The target was the ribose-5-phosphate isomerase C-terminal domain-containing protein from bacteria.

Target sequence: MILHALEKVASEKGFSVDNYGMYSAEDQCQLTYVQVGILAAVLLNAGAADYVITGCGTGEGAMLACNSFPGVICGHVEDALDAYTFAQINDGNAIAIPFAKGFGWGGELNLEYIFEKLFAEESGQGYPRERAVPEQRNKRILDEVKK

Starting minibinder: SELRRFQRLARRRGYVVEFDENGNIVRIRRPRRGGDDDDVEDLTPEEVREFIRQMAREFRRLNAENGVDDDDDAFLMIVRRR

Predicted complex (target, then binder):
């Protein structure tokens, strides 16, 4: 469900998607959220990925693990509003989606809306727009604090 | 620690991952065939992605062998704009 929604939105924008999780019934186990944080940090800091899409049961473990590394700014995202405001206010490079509660009826559409709004505009343009300069300044300060 | 385990698994596959005191990735390198340990080269983005694919498979295999709790499960996907 998540991979399909991401691939659909990414293809509309000409982006590529790679999946480091399970693809088939032969997969025996998943990554832990701590392992995800390590792998995501390497990918982002090495310039091998432009954005990370991760998640775990609550989404908190994946977000916390990712945010333990400099160069990674990960937001917890449950809906399209979260995705848009995180992208424009915080100018991050990763999101964590909770999946333990399920996605409910219409969940595939909610996921599509998340990815559509996450990538709707160039990141870091501010929300509201008149806040762009202070939000961009705070992003730079946060990057320095994480070093 | 999990980071030390990651570094050990990477070394078994011929990679060295270095972090500075701030947690930044300093270098991912692979010794060239026939060179000494100091004759290394940095990975391209594509090589980093292949390295991470290998590491993800290894983590997943070990988690399956060790019976890691499903409550810790996470997924990892990336987007490349080019």
């Amino acid at each position: 469900m998540i991979l399909h929604a991401l691939e659909k939105v990414a293809s509309e924008k000409g982006f590529s998607v790679d999946n480091y999780g399970m693809y088939s019934a032969e997969d025996q186990c998943q990554l832990t959220y701590v392992q995800v944080g390590i792998l995501a940090a390497v990918l982002l800091n090495a310039g091998a990925a432009d954005y990370v899409i991760t998640g775990c049961g609550t989404g908190e473990g994946a977000m916390l693990a990712c945010n333990s590394f400099p160069g990674v700014i990960c937001g917890h995202v449950e809906d399209a509003l979260d995705a848009y405001t995180f992208a424009q206010i915080n100018d991050g490079n990763a999101i964590a989606i909770p999946f333990a509660k399920g996605f409910g009826w219409g969940g595939e559409l909610n996921l599509e809306y998340i990815f559509e709004k996450l990538f709707a505009e160039e990141s870091g343009q501010g929300y509201p727009r008149e806040r762009a300069v202070p939000e961009q300044r705070n992003k730079r300060i946060l990057d320095e604090v994480k070093k | 620690s999990e980071l030390r385990r990651f570094q050990r698994l990477a070394r078994r596959r011929g990679y060295v991952v270095e972090f500075d005191e701030n947690g930044n990735i300093v270098r991912i390198r692979r010794p060239r065939r026939g060179g000494d340990d100091d004759d290394v080269e940095d990975l391209t983005p594509e090589e980093v992605r292949e390295f991470i694919r290998q590491m993800a498979r290894e983590f997943r295999r070990l988690n399956a062998e060790n019976g890691v709790d499903d409550d810790d499960d996470a997924f990892l996907m990336i987007v490349r704009r080019r």

All structures and binding effects described here were computed rather than measured.

Step 1 applied N22H+D73A to the starting design, the initial reference. Binder loop residues N22 and D73 had rested against target K147 and Q30, respectively. The pair was predicted to be binding-neutral and was not kept. H22 found no stable partner, while A73 still met Q30, suggesting that this contact did not require an acidic side chain.

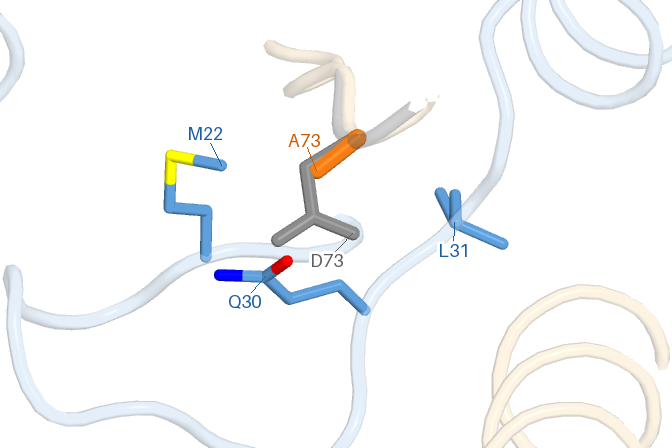
D73A beside target M22, Q30 and L31, with the old side chain gray, the new one orange and target residues blue. In every panel, a dashed line is a polar contact in that particular model; the text follows the consensus of the predictions, so the two can differ.

Step 2 tested M77R in the binder's third strand, where methionine had touched target I2, L3, L6 and N19 and paired with the I53 backbone. Predicted affinity stayed level, and the reference stood. R77 lost I2 but kept the backbone pairing and hydrogen-bonded to target N19 and the backbones of G21 and M22. These polar bonds may have offset the cost of placing a charge among nonpolar residues.

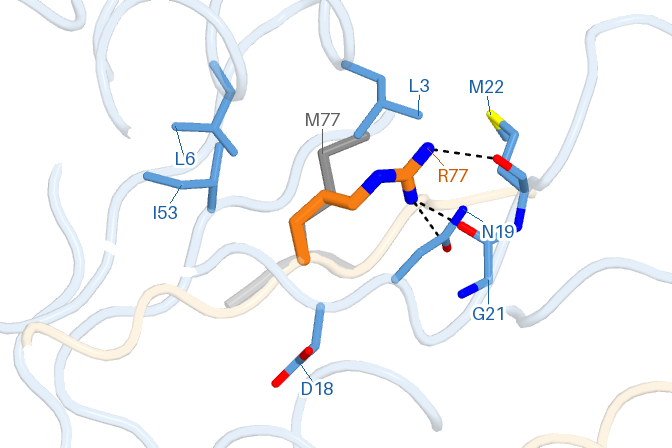
M77R with target L3, L6, N19, G21, M22 and I53.

Step 3 introduced G23N+R82N. Binder G23, in a loop, had only grazed target F69 and P70, and the terminal R82 had scarcely reached target D50. The modelled complex was tighter, and this variant became the reference. N23 lay against target F69, while N82 hydrogen-bonded to target S16 and the G14 backbone. Both swaps turned marginal contacts into definite ones, so either could have supplied the gain.

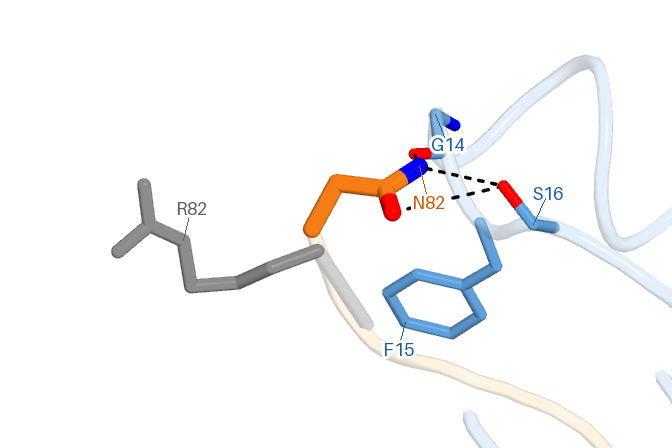
R82N near target G14, F15 and S16.

Step 4 combined N24R+V26R. Binder loop residue N24 had contacted target P70, whereas V26, in the second strand, had no consistent partner. On this prediction, the swaps would make binding no different, and they were dropped. R24 remained on P70 and R26 stayed out of contact. Neither charge formed a salt bridge with the target, which probably explained the lack of effect.

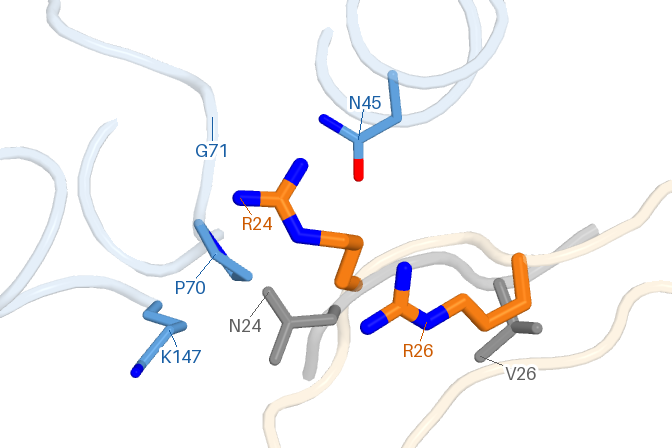
N24R+V26R near target N45, P70 and K147.

Step 5 made L3W+F6L in the binder's first helix. L3 had touched target I38 and F69, and F6 had covered target I38, L39 and V42. Applied to the reference, the pair disfavored predicted binding and was set aside. W3 retained only I38, L6 hardly reached the hydrophobic patch, and binder residues 22 to 24 lost their contacts. Leucine may have been too small to replace the ring, although the tryptophan could also have contributed.

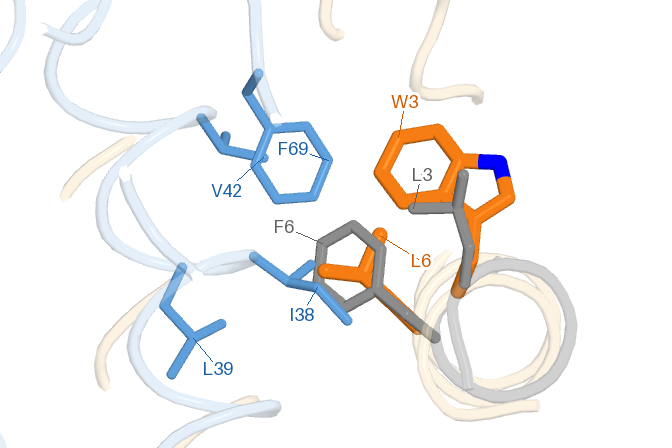
L3W+F6L facing target I38, L39, V42 and F69.

Step 6 examined I52K in the binder's second helix, where isoleucine had nestled among target Y20, L39, V42 and L43. Computed affinity fell sharply, and the reference was retained. K52 kept the other neighbors but lost V42, and binder F6 came away from target L39. The likely cause was the burial of a charge in a hydrophobic site with no acidic partner.

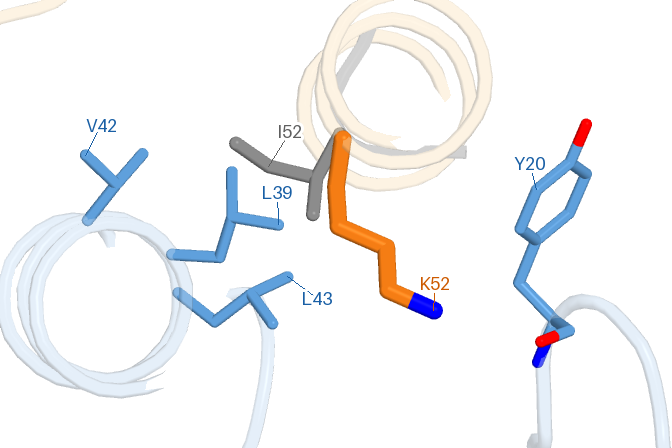
I52K among target Y20, L39, V42 and L43.

Step 7 returned to the first helix with L3V+F6G, replacing the binder side chains that lay on target I38, L39, V42 and F69. The complex was predicted to be much less tight than the reference, and the swaps were discarded. V3 only brushed I38, and G6 made no lasting contact. The decline exceeded that of step 5, consistent with a greater loss of nonpolar bulk, and glycine may also have loosened the helix.

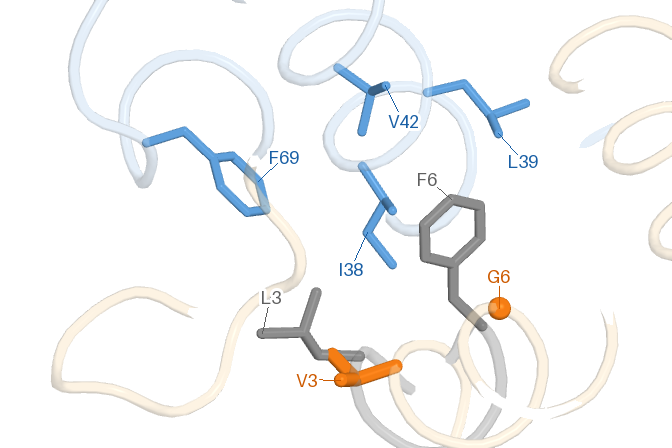
L3V+F6G opposite target I38, L39, V42 and F69.

Step 8 tested D73S+F75L. Binder D73 had met target Q30, while F75, in the third strand, had contacted target I2, M22, I53, T54, G55 and F99. The prediction left binding essentially unchanged, so the reference stood. S73 still touched Q30. L75 gave up side-chain contact with M22, I53 and G55 but held the others, along with its backbone hydrogen bonds to T54 and G55. A smaller hydrophobic residue apparently sufficed while those bonds persisted.

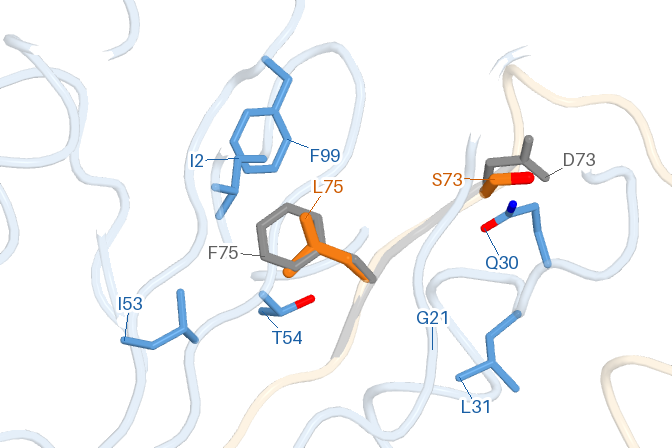
D73S+F75L with target I2, Q30, I53, T54 and F99.

Step 9 introduced E2P+R81L. Binder E2, at the start of the first helix, had touched target V34 and I38 and hydrogen-bonded to Q35. Binder R81, near the other terminus, had lain against target F15 and D50. The pair was computed to be binding-neutral and was not adopted. P2 kept only V34, whereas L81 preserved arginine's contacts, including a bond from its backbone to D50. Neither original charge seemed essential, and proline is often tolerated where a helix begins.

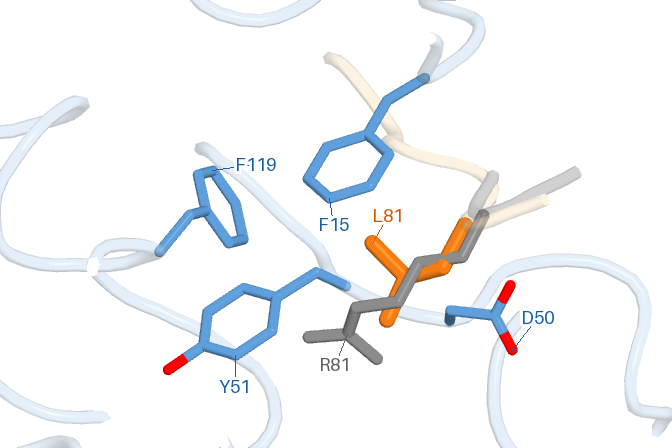
R81L beside target F15, D50, Y51 and F119.

Step 10 made R49F in the binder's second helix, where arginine had leaned on target A48 and hydrogen-bonded to its backbone. Predicted affinity dropped steeply, leaving the reference in place. F49 touched target L43 as well as A48 but could not supply the hydrogen bond. This target loop probably suited a flexible donor better than a rigid ring, although the contacts alone did not explain so large an effect.

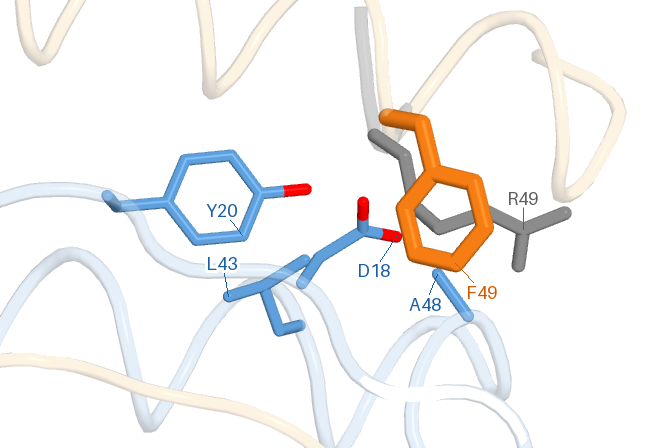
R49F near target D18, Y20, L43 and A48.

Step 11 combined R60I+R80F. In the binder's second helix, R60 had contacted target G21, Y23, C29, Q30 and L31 and bonded to the C29 backbone. In its third strand, R80 had paired with target S16 and formed a salt bridge with D18. The modelled complex was about as tight as the reference, which was kept. I60 retained C29, Q30 and L31, and F80 lay along S16, V17 and D18 with its backbone pairing intact. Binder R53 took up a salt bridge with D18, possibly compensating for the one lost.

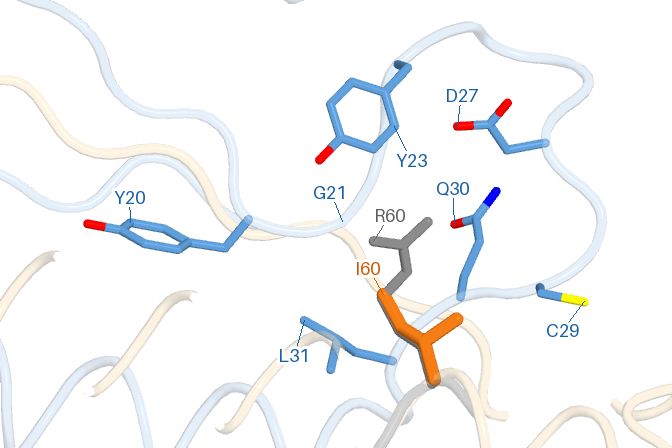
R60I with target G21, Y23, C29, Q30 and L31.

Step 12 applied E2G+R60L. Binder E2 had engaged target V34, Q35 and I38, and binder R60 had reached target G21, Y23 and C29 through L31. On this prediction, binding would be far weaker, and the pair was rejected. G2 made only fleeting contact with I38, L60 shifted onto target Y20, L31 and L39, and binder L3 and F6 both left I38. Other swaps at both positions had been tolerated, so the cause was probably a rearrangement specific to glycine, leucine or their combination.

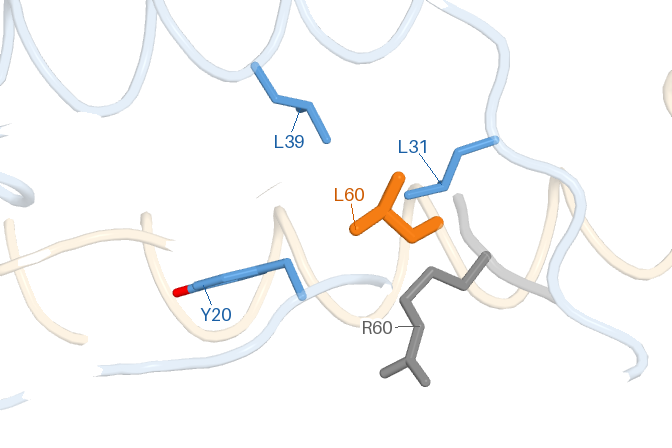
R60L with target Y20, L31 and L39, with the old binder superimposed on the new pose.

Step 13 tested A56L+D72N. Binder A56, in the second helix, had sat against target Y20 and L31, while loop residue D72 had touched target T32 and paired with the Y33 backbone. The swaps disfavored binding in the model and were not carried forward. L56 additionally reached target L39, N72 kept the pairing but lost T32, and binder E2 withdrew from target V34 and I38. Leucine may have crowded a space suited to alanine, but its effect was not isolated.

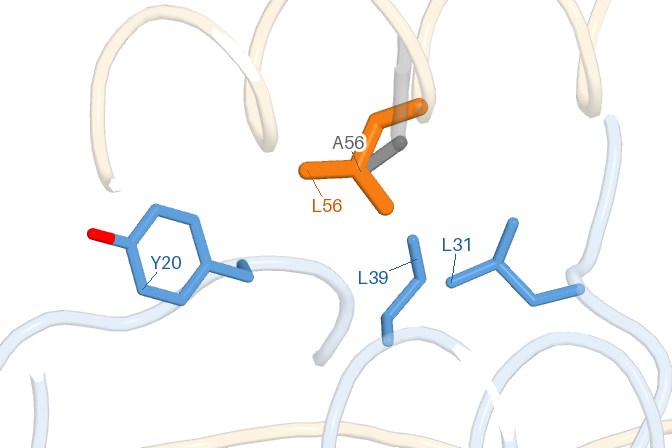
A56L against target Y20, L31 and L39.

Step 14 introduced N23W+F75Y. Binder N23 had rested on target F69, and binder F75 had occupied the site lined by target I2, M22, I53 through G55 and F99. Expected affinity fell, and the reference remained. W23 made no sustained contact, whereas Y75 kept phenylalanine's contacts and added hydrogen bonds to the backbones of target T54 and I97. Either the loss of F69 or the cost of burying a hydroxyl could have outweighed those bonds.

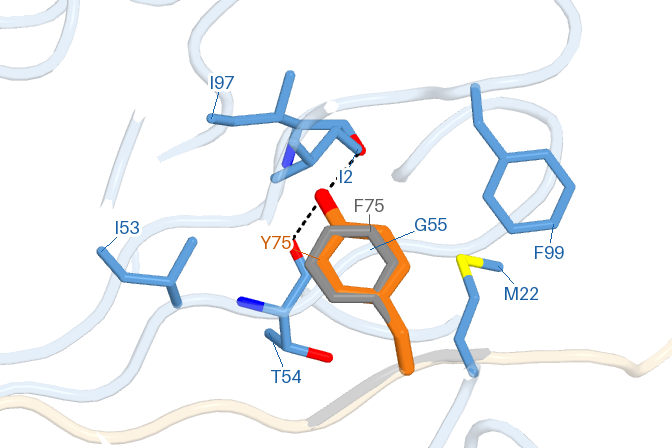
F75Y among target I2, M22, I53, T54, G55, I97 and F99.

Step 15 made A56K+N82L. Binder A56 had abutted target Y20 and L31, and binder N82 had hydrogen-bonded to target G14 and S16. The complex was predicted to be less tight than the reference, and the variant was dropped. K56 kept both neighbors and bonded to the Y20 backbone, but L82 lost the terminal hydrogen bonds and merely skimmed G14. That loss was a plausible cause, as was crowding at position 56, since binder R49 and R60 also shed contacts.

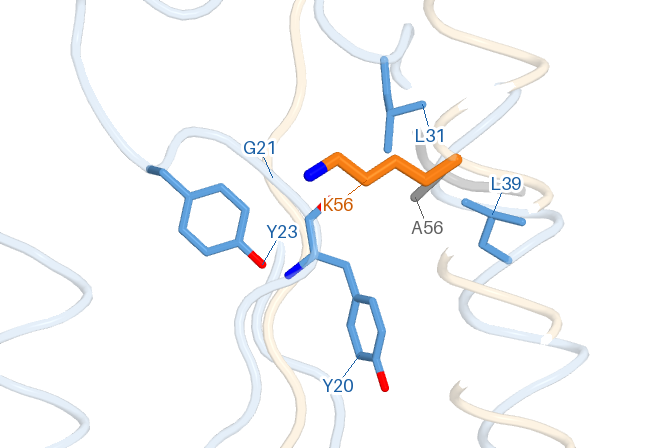
A56K near target Y20, G21, L31 and L39.

Step 16 examined I25F in a binder loop, where isoleucine had touched only target V42. On this prediction, the swap would make binding stronger, and the variant became the reference. F25 retained V42 and extended to target N45 and A46. The broader ring probably covered more of this target helix without introducing a charge, and as the only swap it accounted for the gain.

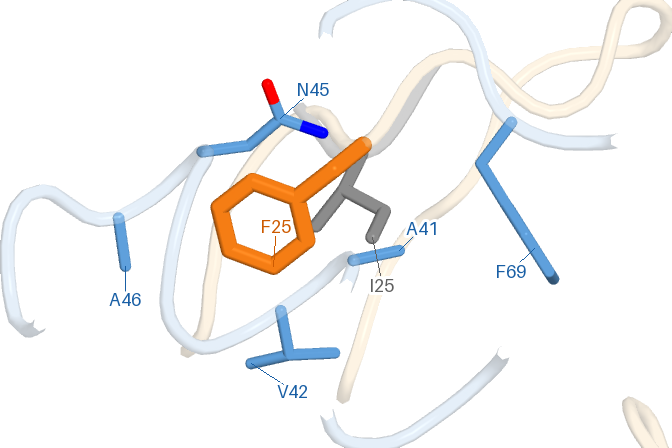
I25F beside target V42, N45 and A46.

Step 17 combined A64R+R81F. Binder A64, in the second helix, had touched target C29, and binder R81 had met target F15 and D50. The pair was predicted to be binding-neutral and was not kept. R64 stayed on C29, while F81 preserved the old contacts and added target Y51 and F119. The extra aromatic packing brought no evident benefit, which the contacts did not explain.

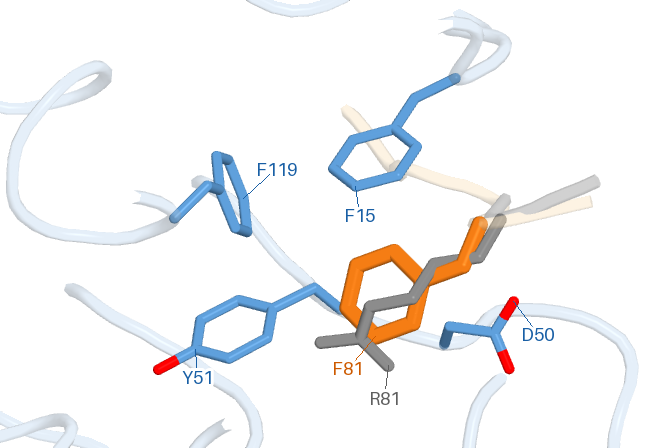
R81F with target F15, D50, Y51 and F119.

The best design was the step 16 variant, which carried G23N+I25F+R82N and was predicted to bind far better than the starting design.

Final sequence: SELRRFQRLARRRGYVVEFDENNNFVRIRRPRRGGDDDDVEDLTPEEVREFIRQMAREFRRLNAENGVDDDDDAFLMIVRRN

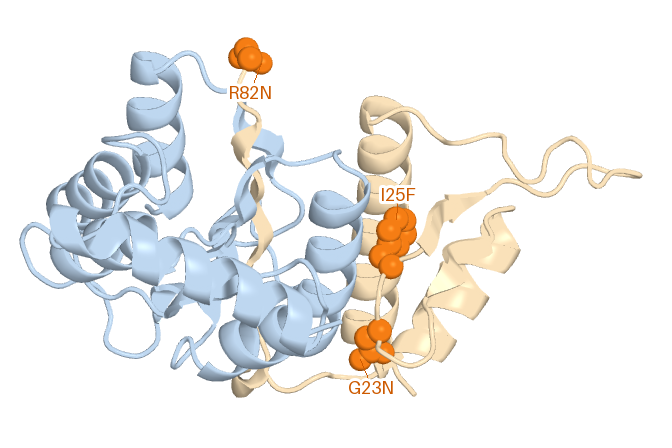
The final complex, with the target pale blue, the binder pale orange and the side chains that differ from the start shown as orange spheres.

Overall, the predictions favored nonpolar coverage of the target helix bearing I38, L39, V42, L43 and A46. The preferred binder had an uncharged, hydrophobic residue at 52 and phenylalanine at 25, each supported by a single swap, together with L3 and F6, which were changed only jointly. A hydrogen-bond donor such as arginine at 49 suited the target A48 backbone. Paired swaps also pointed, less firmly, to a small residue at 56, facing target Y20 and L31, and to asparagine at 23 and 82, against target F69 and G14/S16, respectively.

Binder residues 74 to 80 formed an extended run of backbone hydrogen bonds with the target, and the models tolerated several side-chain changes there, including leucine at 75, arginine at 77 and phenylalanine at 80. Positions 73 and 81 were similarly permissive. The predictions argued against a charge at 52, an aromatic ring at 49, smaller side chains at both 3 and 6, the E2G+R60L combination and, tentatively, bulk at 56. Additional contacts alone did not reliably improve predicted binding.